Side-chain replacements in an antibody Fv against the acetolactate synthase small subunit

The surface this antibody covers on the Brevibacillus acetolactate synthase small subunit is largely helical, with adjoining loops and a stretch of strand. It presents arginines, lysines and glutamines among a few hydrophobic side chains. All structures and binding outcomes here come from computation, not from measurement.

Target sequence: MNEQTIQMMVVNHPATFIRILGVYSRRGIRIDRMSINRADQQHLSNVRITVQCDSSMIDQLIKQLAKQIDVINVFKCSDRNIASKNNNQTKE

Starting Fv: VH: QVQLVQSGAEVKKPGASVKVSCKGSGYIFISQNVHWVRQAPGQRLEWIGEIVPKINSKRYNQKFKGRVTLTVDISASTAYMELSSLRSEDTAVYYCARDMDDGDGLEIWGQGTLVTVSS VL: DVVMTQSPLSLPVTPGEPASISCRSSQSLTAPGGISLLNWYLQKPGQSPQLLIYGASNRFSGVPDRFSGSGSGTDFTLKISRVEAEDVGVYYCMQTFSGTNTFGQGTKVEIK

The predicted pose of the binder on its target:
């Protein structure tokens, strides 16, 4: 069991987020954090969801999320990798 | 109607390569994942690998040790499996299959492609 | 690799009687939320495999209700409540938990 974050670029249609949450809910996966931020492109949003799961479960989630019609891209990321991407800055 | 149609039977010599095609129709190709499974005569089904077209992500059965390559041509709605350095043990029927909308069951299967490797 | 072991490997049946097929895995296939990543397939003679059960217990669309799946962890069962002549073929379980999918040996069901 590890903390894992999945990031997605999605088309921001009304039903998109319900379908995404359904993937997690049908698997009984508790969501620890979720954020939705508008992307540079007007109709797109960045979605980040953090859960506790192992690597096989995260791979299953990514495969199912990739099937959702309004999910353009999906990948695994780490809060640690984002926080440490520039070692010359005190805020990352 | 949802279909997967595979290329025809192949006869190959040891050491050659084979590339099997799998054309999907009746669904949005990029939104479903494609698996490859083979069955040697009288043997169990054996999973070869999976490709996720939307993110070009691939997973392989380690048994094939880099001999297999999975690719897609999204504009042609076609998946490909290439198996290199063929051996007589690679004689089998090769299937492509598409997984479910909500799940990982292989719900639609191609008709199979017989690949025969003989001297 | 997750090893999948089916029993029996051969199952002669009389039409109208129940049948049961066991599948065991070398490690748990059950996710924290209780979902078991185990599927059942039937390969009829001369045909491609067809999906019967997904998630250990969910019947795929169009599969008759005489087929049922159960189990969790490492032990799974496919049951046919009343075998029909059209049910002959080889039954396979497949795990999808480990990221490298593996099939059982198959169980050949045939009319005796």
């Amino acid at each position: 069991m590890n903390e894992q974050t999945i990031q997605m670029m999605v088309v921001n249609h009304p039903a998109t987020f319900i379908r995404i949450l359904g993937v997690y809910s049908r698997r009984g996966i508790r969501i620890d954090r979720m954020s939705i931020n508008r992307a540079d492109q007007q109709h797109l949003s960045n979605v980040r969801i953090t859960v506790q799961c192992d690597s096989s479960m995260i791979d299953q989630l990514i495969k199912q999320l990739a099937k959702q019609i309004d999910v353009i891209n999906v990948f695994k990321c780490s809060d640690r990798n984002i926080a440490s991407k520039n070692n010359n800055q005190t805020k990352e | 109607q949802v279909q997967l149609v595979q290329s025809g039977a192949e006869v190959k010599k040891p050491g050659a390569s084979v590339k099997v095609s799998c054309k999907g129709s009746g669904y949005i190709f990029i939104s479903q994942n494609v698996h490859w499974v083979r069955q040697a005569p009288g043997q169990r089904l054996e999973w070869i690998g999976e490709i996720v077209p939307k993110i070009n992500s691939k997973r392989y059965n380690q048994k094939f040790k880099g001999r297999v390559t999975l690719t897609v041509d999204i504009s042609a709605s076609t998946a490909y499996m290439e198996l290199s350095s063929l051996r007589s043990e690679d004689t089998a029927v090769y299937y492509c299959a598409r997984d479910m909308d909500d799940g990982d069951g292989l719900e639609i299967w191609g008709q199979g492609t017989l690949v025969t490797v003989s001297s | 690799d997750v090893v999948m072991t089916q029993s029996p490997l051969s199952l002669p049946v009389t039409p109208g009687e129940p049948a049961s097929i066991s599948c065991r895995s070398s490690q748990s296939l059950t996710a924290p939320g209780g979902i078991s990543l185990l599927n059942w397939y039937l390969q009829k003679p001369g045909q491609s495999p067809q999906l019967l059960i997904y998630g250990a217990s969910n019947r795929f669309s169009g599969v008759p209700d005489r087929f049922s799946g159960s189990g969790s962890g490492t032990d799974f069962t496919l049951k046919i409540s009343r075998v029909e002549a059209e049910d002959v073929g080889v039954y396979y379980c497949m795990q999808t938990f480990s990221g490298t999918n593996t099939f059982g040996q198959g169980t050949k069901v045939e009319i005796k």

Binder residues are marked HC (heavy chain) or LC (light chain), and unmarked residues belong to the target. Numbering runs sequentially along each chain and follows no antibody scheme. Each variant is built on and compared with the current lead, initially the starting Fv.

HC I28W, in CDR-H1, replaces an isoleucine that rests against target Ile69. The prediction classes it as roughly affinity-neutral. The tryptophan finds no lasting partner, which suggests that the Ile69 contact is worth little. The current lead is unchanged.

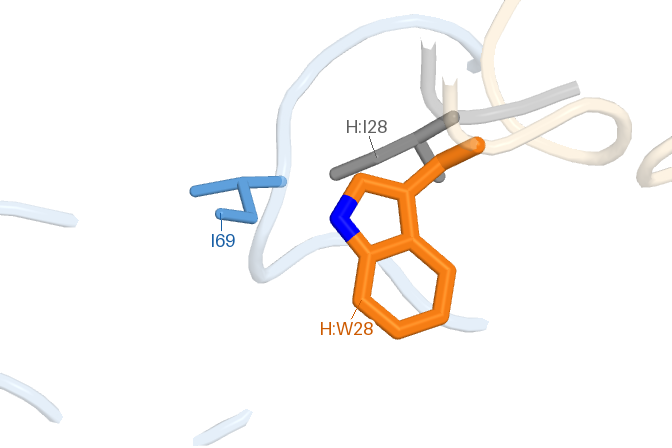
HC I28W beside target Ile69, with the old side chain gray, the new one orange and target residues blue. The close-ups each come from a single predicted structure, whose polar contacts are dashed; some don't hold up in repeat predictions, and the text doesn't count them.

HC R59T, in CDR-H2, replaces an arginine that forms a salt bridge with target Asp59 and lies close to Lys63. With this replacement, recognition of the target is predicted to improve. The threonine hydrogen-bonds to Lys63, while LC Leu37 gains contact with Arg27 and LC Phe97 with Met57. Exchanging charge repulsion for a hydrogen bond probably outweighs the lost salt bridge. This variant becomes the current lead.

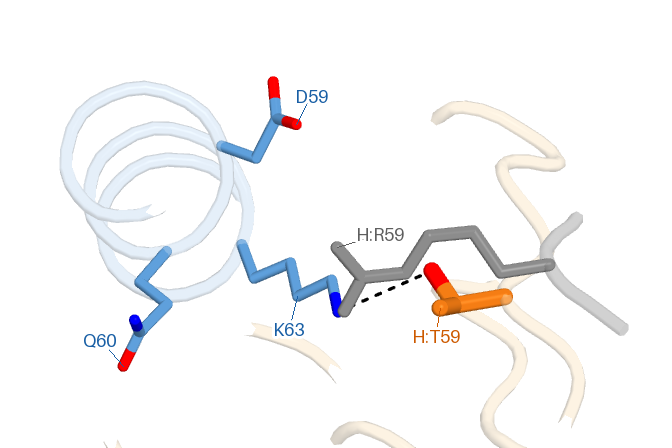
HC R59T with target Asp59, Gln60 and Lys63.

HC I28M/G103Y changes the isoleucine beside Ile69 and a CDR-H3 glycine whose backbone hydrogen-bonds to Lys67. The pair is expected to leave the Fv binding about as tightly. Methionine still meets Ile69, tyrosine keeps the backbone bond, and LC Gly33 adds a main-chain bond with Arg27. The new side chains seem to be accommodated without adding much, and neither is carried forward.

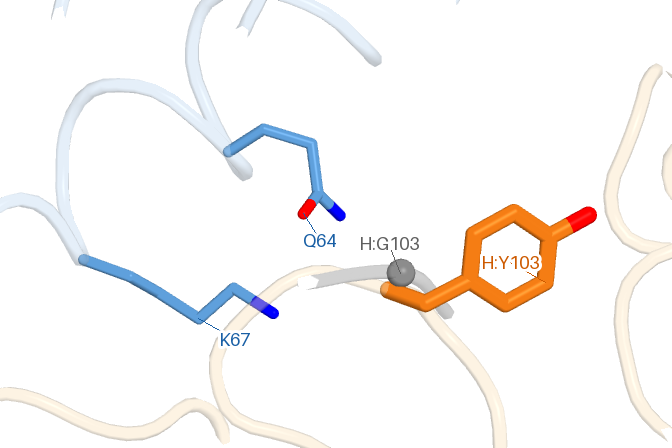
HC G103Y with target Gln64 and Lys67.

HC V52L/G103S alters the same glycine and a CDR-H2 valine that lies against Lys63. As a result, much predicted affinity is lost. Both positions keep their contacts and LC Ala31 reaches Met57, but the HC Thr59 bond to Lys63, the HC Asp102 packing against Arg26 and the HC Asp104 salt bridge to Arg27 disappear. A bulkier leucine or a less flexible CDR-H3 could shift these neighbours, and the variant cannot separate the two. The current lead stays.

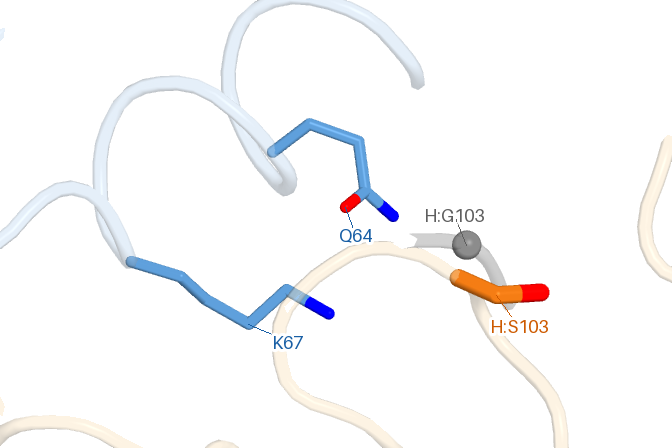
HC G103S with target Gln64 and Lys67.

HC D102G/LC L37T replaces a CDR-H3 aspartate that packs and pairs its charge with Arg26, and a CDR-L1 leucine that touches Arg27. Should the binder carry both, its affinity is predicted to fall. The smaller residues only graze the target. LC Ile35 loses its packing against Arg27, and new backbone bonds, from LC Ile35 to Arg26 and LC Thr96 to Arg27, apparently fail to compensate. Either replacement could loosen the hold on the two arginines, and both are dropped.

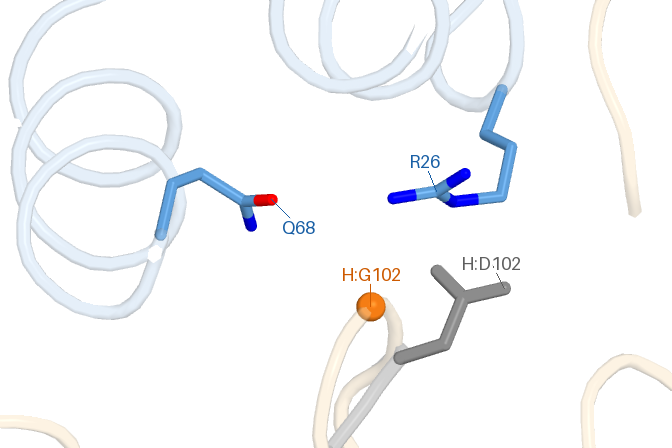
HC D102G with target Arg26 and Gln68.

HC D104H/LC S98Q changes the CDR-H3 aspartate salt-bridged to Arg27 and a CDR-L3 serine that skims Ser56 and Gln60. The computed verdict is strongly affinity-reducing. Histidine hardly reaches Arg27, although glutamine settles against Ser56. Some contacts form elsewhere, while HC Gly103 releases Lys67 and LC Leu37 leaves Arg27. The missing salt bridge is a plausible cause, though this pair alone cannot establish it. The current lead is kept.

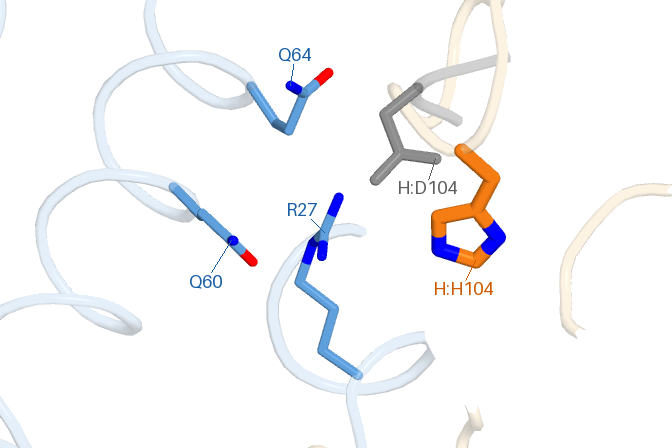
HC D104H with target Arg27, Gln60 and Gln64.

HC D104I replaces that same partner of Arg27 on its own. When it is made, predicted recognition deteriorates sharply. Isoleucine lies against Arg26 instead, and despite new contacts with Lys67 and Gln68, HC Asn33 loses Lys63 and Lys67, and HC Lys54 no longer packs against Ala66. Both replacements at HC 104 remove the negative charge, so the salt bridge likely helps to position the interface. The aspartate stays.

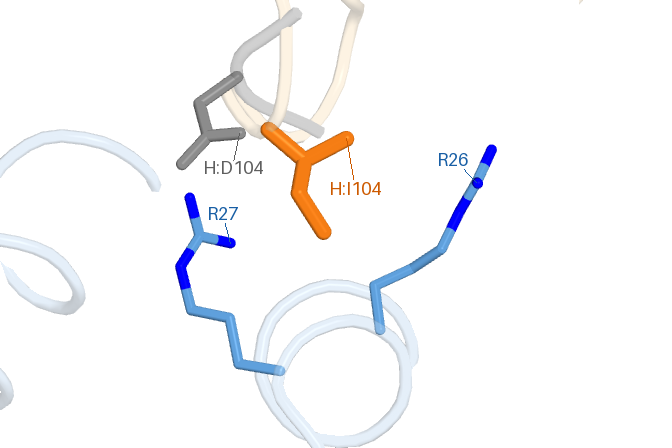
HC D104I with target Arg26 and Arg27, the old binder superposed on the new pose.

HC S31N, in CDR-H1, replaces a serine in marginal contact with Lys67 and Ile69. It is expected to leave the Fv binding more tightly. Asparagine also brushes Gln68 but forms no firm interaction, so the contacts do not explain the gain. The variant becomes the current lead.

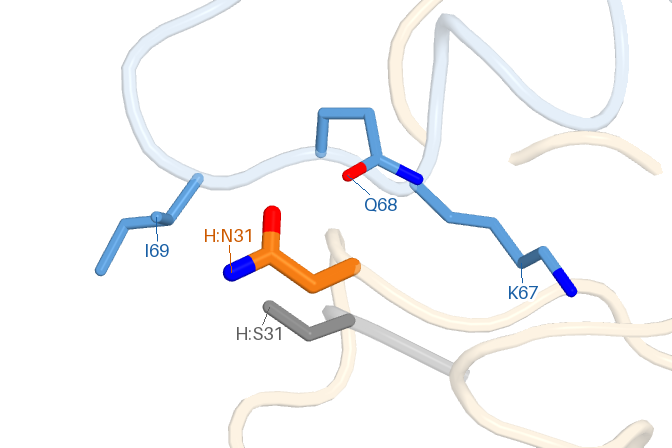
HC S31N with target Lys67, Gln68 and Ile69.

HC K54M, in CDR-H2, replaces a lysine that leans on Ala66 and hydrogen-bonds to the backbone of Ala66, Gln68 and Val71. The result is a large loss of computed affinity. No reliable bound arrangement emerges, so new contacts cannot be assigned. Methionine has a similar reach but lacks the ammonium group that donates hydrogen bonds to backbone carbonyls, which probably explains the loss. The lysine is retained.

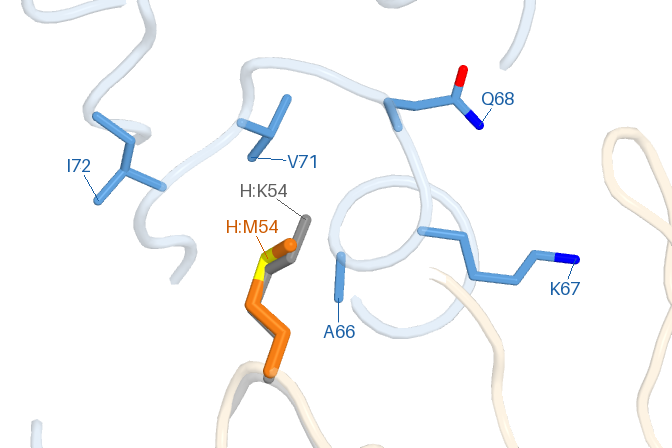
HC K54M with target Ala66, Lys67, Gln68, Val71 and Ile72.

LC G33V/T96S changes a CDR-L1 glycine at the fringe of Arg27 and Gly28, and a CDR-L3 threonine whose backbone bonds to Gln60. If the binder carries both, its modelled affinity falls steeply. Valine sits against Gly28, serine keeps the backbone bond, HC Asp104 gains a bond to Gln64, and HC Ile55 loses Val74. These modest shifts do not account for so large an effect. The loop may need glycine's conformational freedom, but neither replacement is tested alone, and neither is kept.

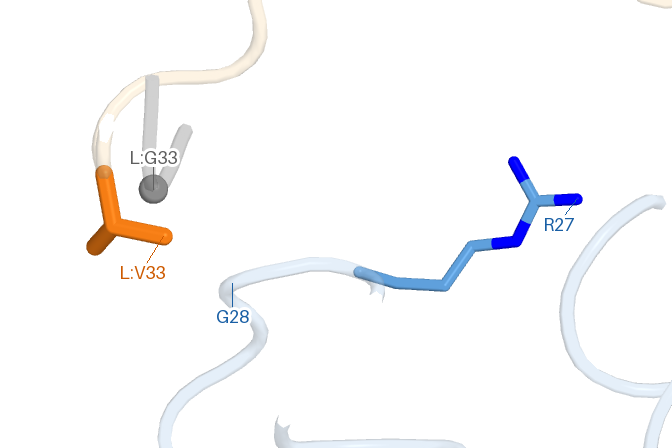
LC G33V with target Arg27 and Gly28.

HC T59R returns arginine to the position where threonine hydrogen-bonds to Lys63. It is classed by prediction as affinity-reducing. Positive charge again sits near Lys63, this time without a salt bridge to target Asp59, and the links from HC Asp104 to Arg27 and LC Phe97 to Gln60 are lost. The forward and reverse replacements agree, supporting repulsion as the reason. Threonine remains in the current lead.

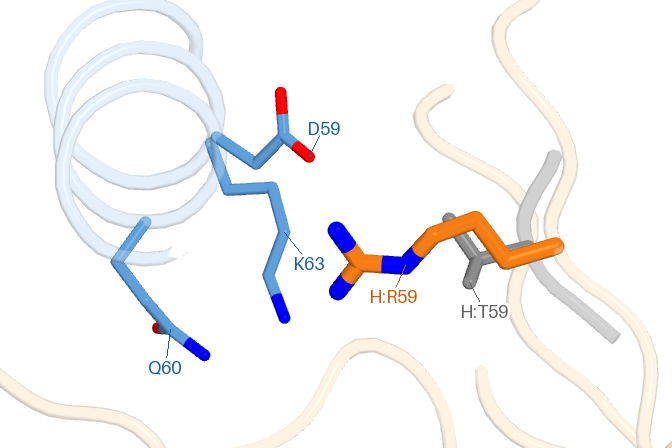
HC T59R with target Asp59, Gln60 and Lys63.

HC K54W puts an aromatic ring in place of the lysine bonded to the backbone of Ala66, Gln68 and Val71. Should it be made, recognition is predicted to deteriorate greatly. As with methionine, the Fv cannot be placed on the target with confidence. A rigid indole presumably cannot reproduce the bonding of a small charged tip on a flexible chain. The current lead stands.

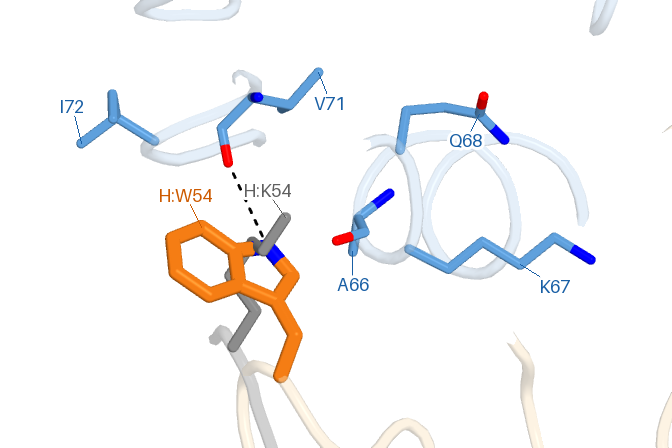
HC K54W with target Ala66, Lys67, Gln68, Val71 and Ile72.

HC N31S/M100N changes the asparagine that brushes Lys67, Gln68 and Ile69, and a CDR-H3 methionine whose backbone bonds to Lys67. Together they are expected to leave the Fv binding far less tightly. Serine remains peripheral and the backbone bond survives, so the contacts offer little explanation. Undoing the favourable HC S31N probably accounts for part of the loss, and the methionine may also support its loop. Neither replacement is adopted.

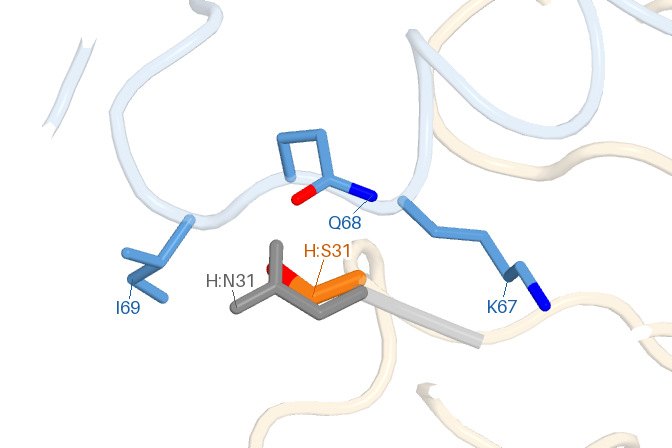
HC N31S with target Lys67, Gln68 and Ile69.

HC D99E/G103D, in CDR-H3, replaces an aspartate that packs and forms a salt bridge with Lys67, and the glycine whose backbone bonds to Gln64 and Lys67 in the current lead. As a result, predicted affinity is gained. HC Glu99 keeps the salt bridge and hydrogen-bonds to Gln64, while HC Asp103 pairs with Arg27 and retains the backbone bond to Lys67. HC Asp102 trades its Arg26 salt bridge for a backbone bond, HC Lys54 gains packing against Val71, and HC Ile55 leaves Val74. Longer reach and added negative charge both plausibly suit this basic patch, though their shares are unknown. This variant becomes the current lead.

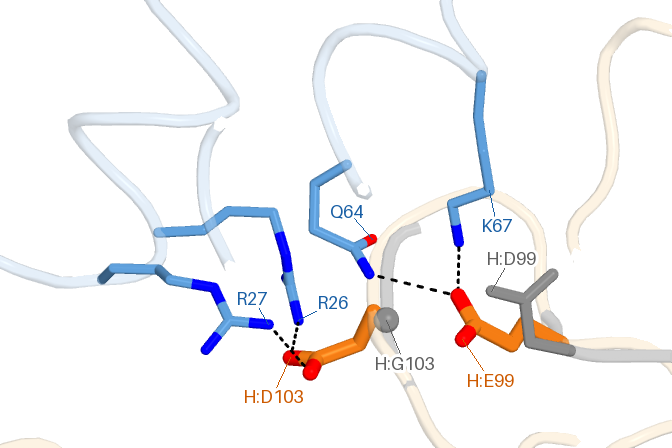
HC D99E/G103D with target Arg26, Arg27, Gln64 and Lys67.

HC V52D places an acid where valine lies against Lys63. Should the binder carry it, affinity is predicted to fall a long way. No dependable complex is obtained. Although a lysine is close, it already pairs with HC Glu50, and another carboxylate may crowd that charge while giving up nonpolar contact and being costly to bury. The valine stays.

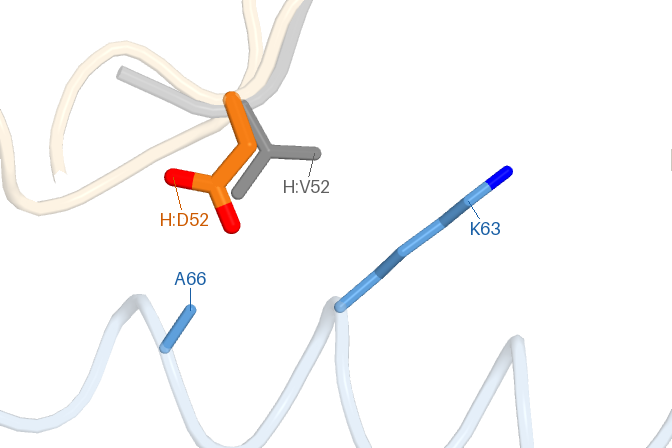
HC V52D superposed on the earlier design's pose, with target Lys63 and Ala66.

HC D103K/LC T96Q changes the aspartate that engages Arg27 and Lys67, and the threonine whose backbone bonds to Gln60. The prediction marks the pair as affinity-reducing. Lysine keeps the backbone bond to Lys67 but has no salt bridge, and glutamine scarcely meets Gln60. New bonds from HC Asp104 to Gln64 and LC Gly99 to Lys63 appear insufficient. Charge reversal beside Arg27, the lost Gln60 bond or both may be responsible, and the current lead is kept.

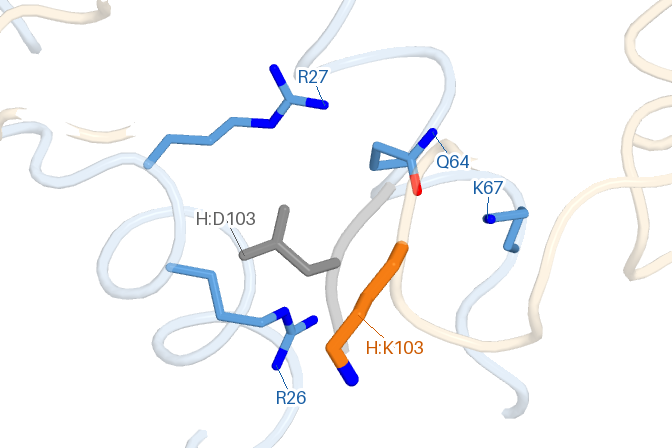
HC D103K with target Arg26, Arg27, Gln64 and Lys67.

The best design overall carries HC S31N/R59T/D99E/G103D with an unchanged LC. It is predicted to bind far better than the start, and its interface is modelled with confidence.

Its sequence: VH: QVQLVQSGAEVKKPGASVKVSCKGSGYIFINQNVHWVRQAPGQRLEWIGEIVPKINSKTYNQKFKGRVTLTVDISASTAYMELSSLRSEDTAVYYCAREMDDDDGLEIWGQGTLVTVSS VL: DVVMTQSPLSLPVTPGEPASISCRSSQSLTAPGGISLLNWYLQKPGQSPQLLIYGASNRFSGVPDRFSGSGSGTDFTLKISRVEAEDVGVYYCMQTFSGTNTFGQGTKVEIK

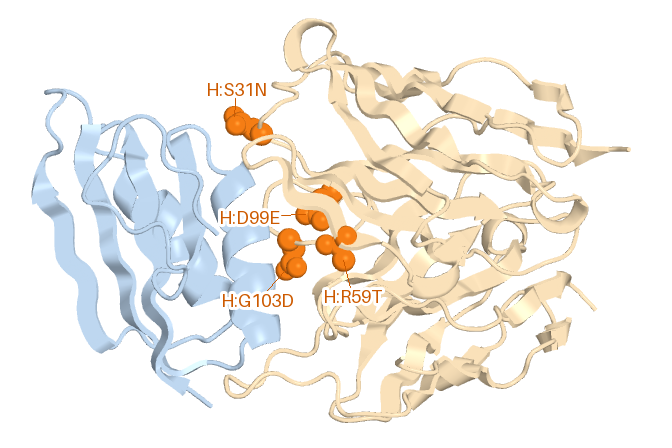
The whole final complex, with the target pale blue, the binder pale orange and side chains that differ from the start as orange spheres.

Against this target, the predictions favour an acidic CDR-H3 facing Arg26, Arg27 and Lys67. The clearest case is HC Asp104, while support for HC Glu99, HC Asp102 and HC Asp103 comes from paired replacements. Around Lys63 they favour a small nonpolar HC Val52 and a neutral, hydrogen-bonding HC Thr59 alongside the HC Glu50 salt bridge. Positive charge has its place at HC Lys54, whose tip bonds to the target backbone. Asparagine is preferred to serine at HC 31, HC 28 tolerates other hydrophobic residues, and no variant that alters the LC, which contacts Met1, Arg27, Met57 and Gln60, does better. The predictions argue against arginine at HC 59, an acid at HC 52, hydrophobic substitutes for HC Lys54 and removing the negative charge at HC 104.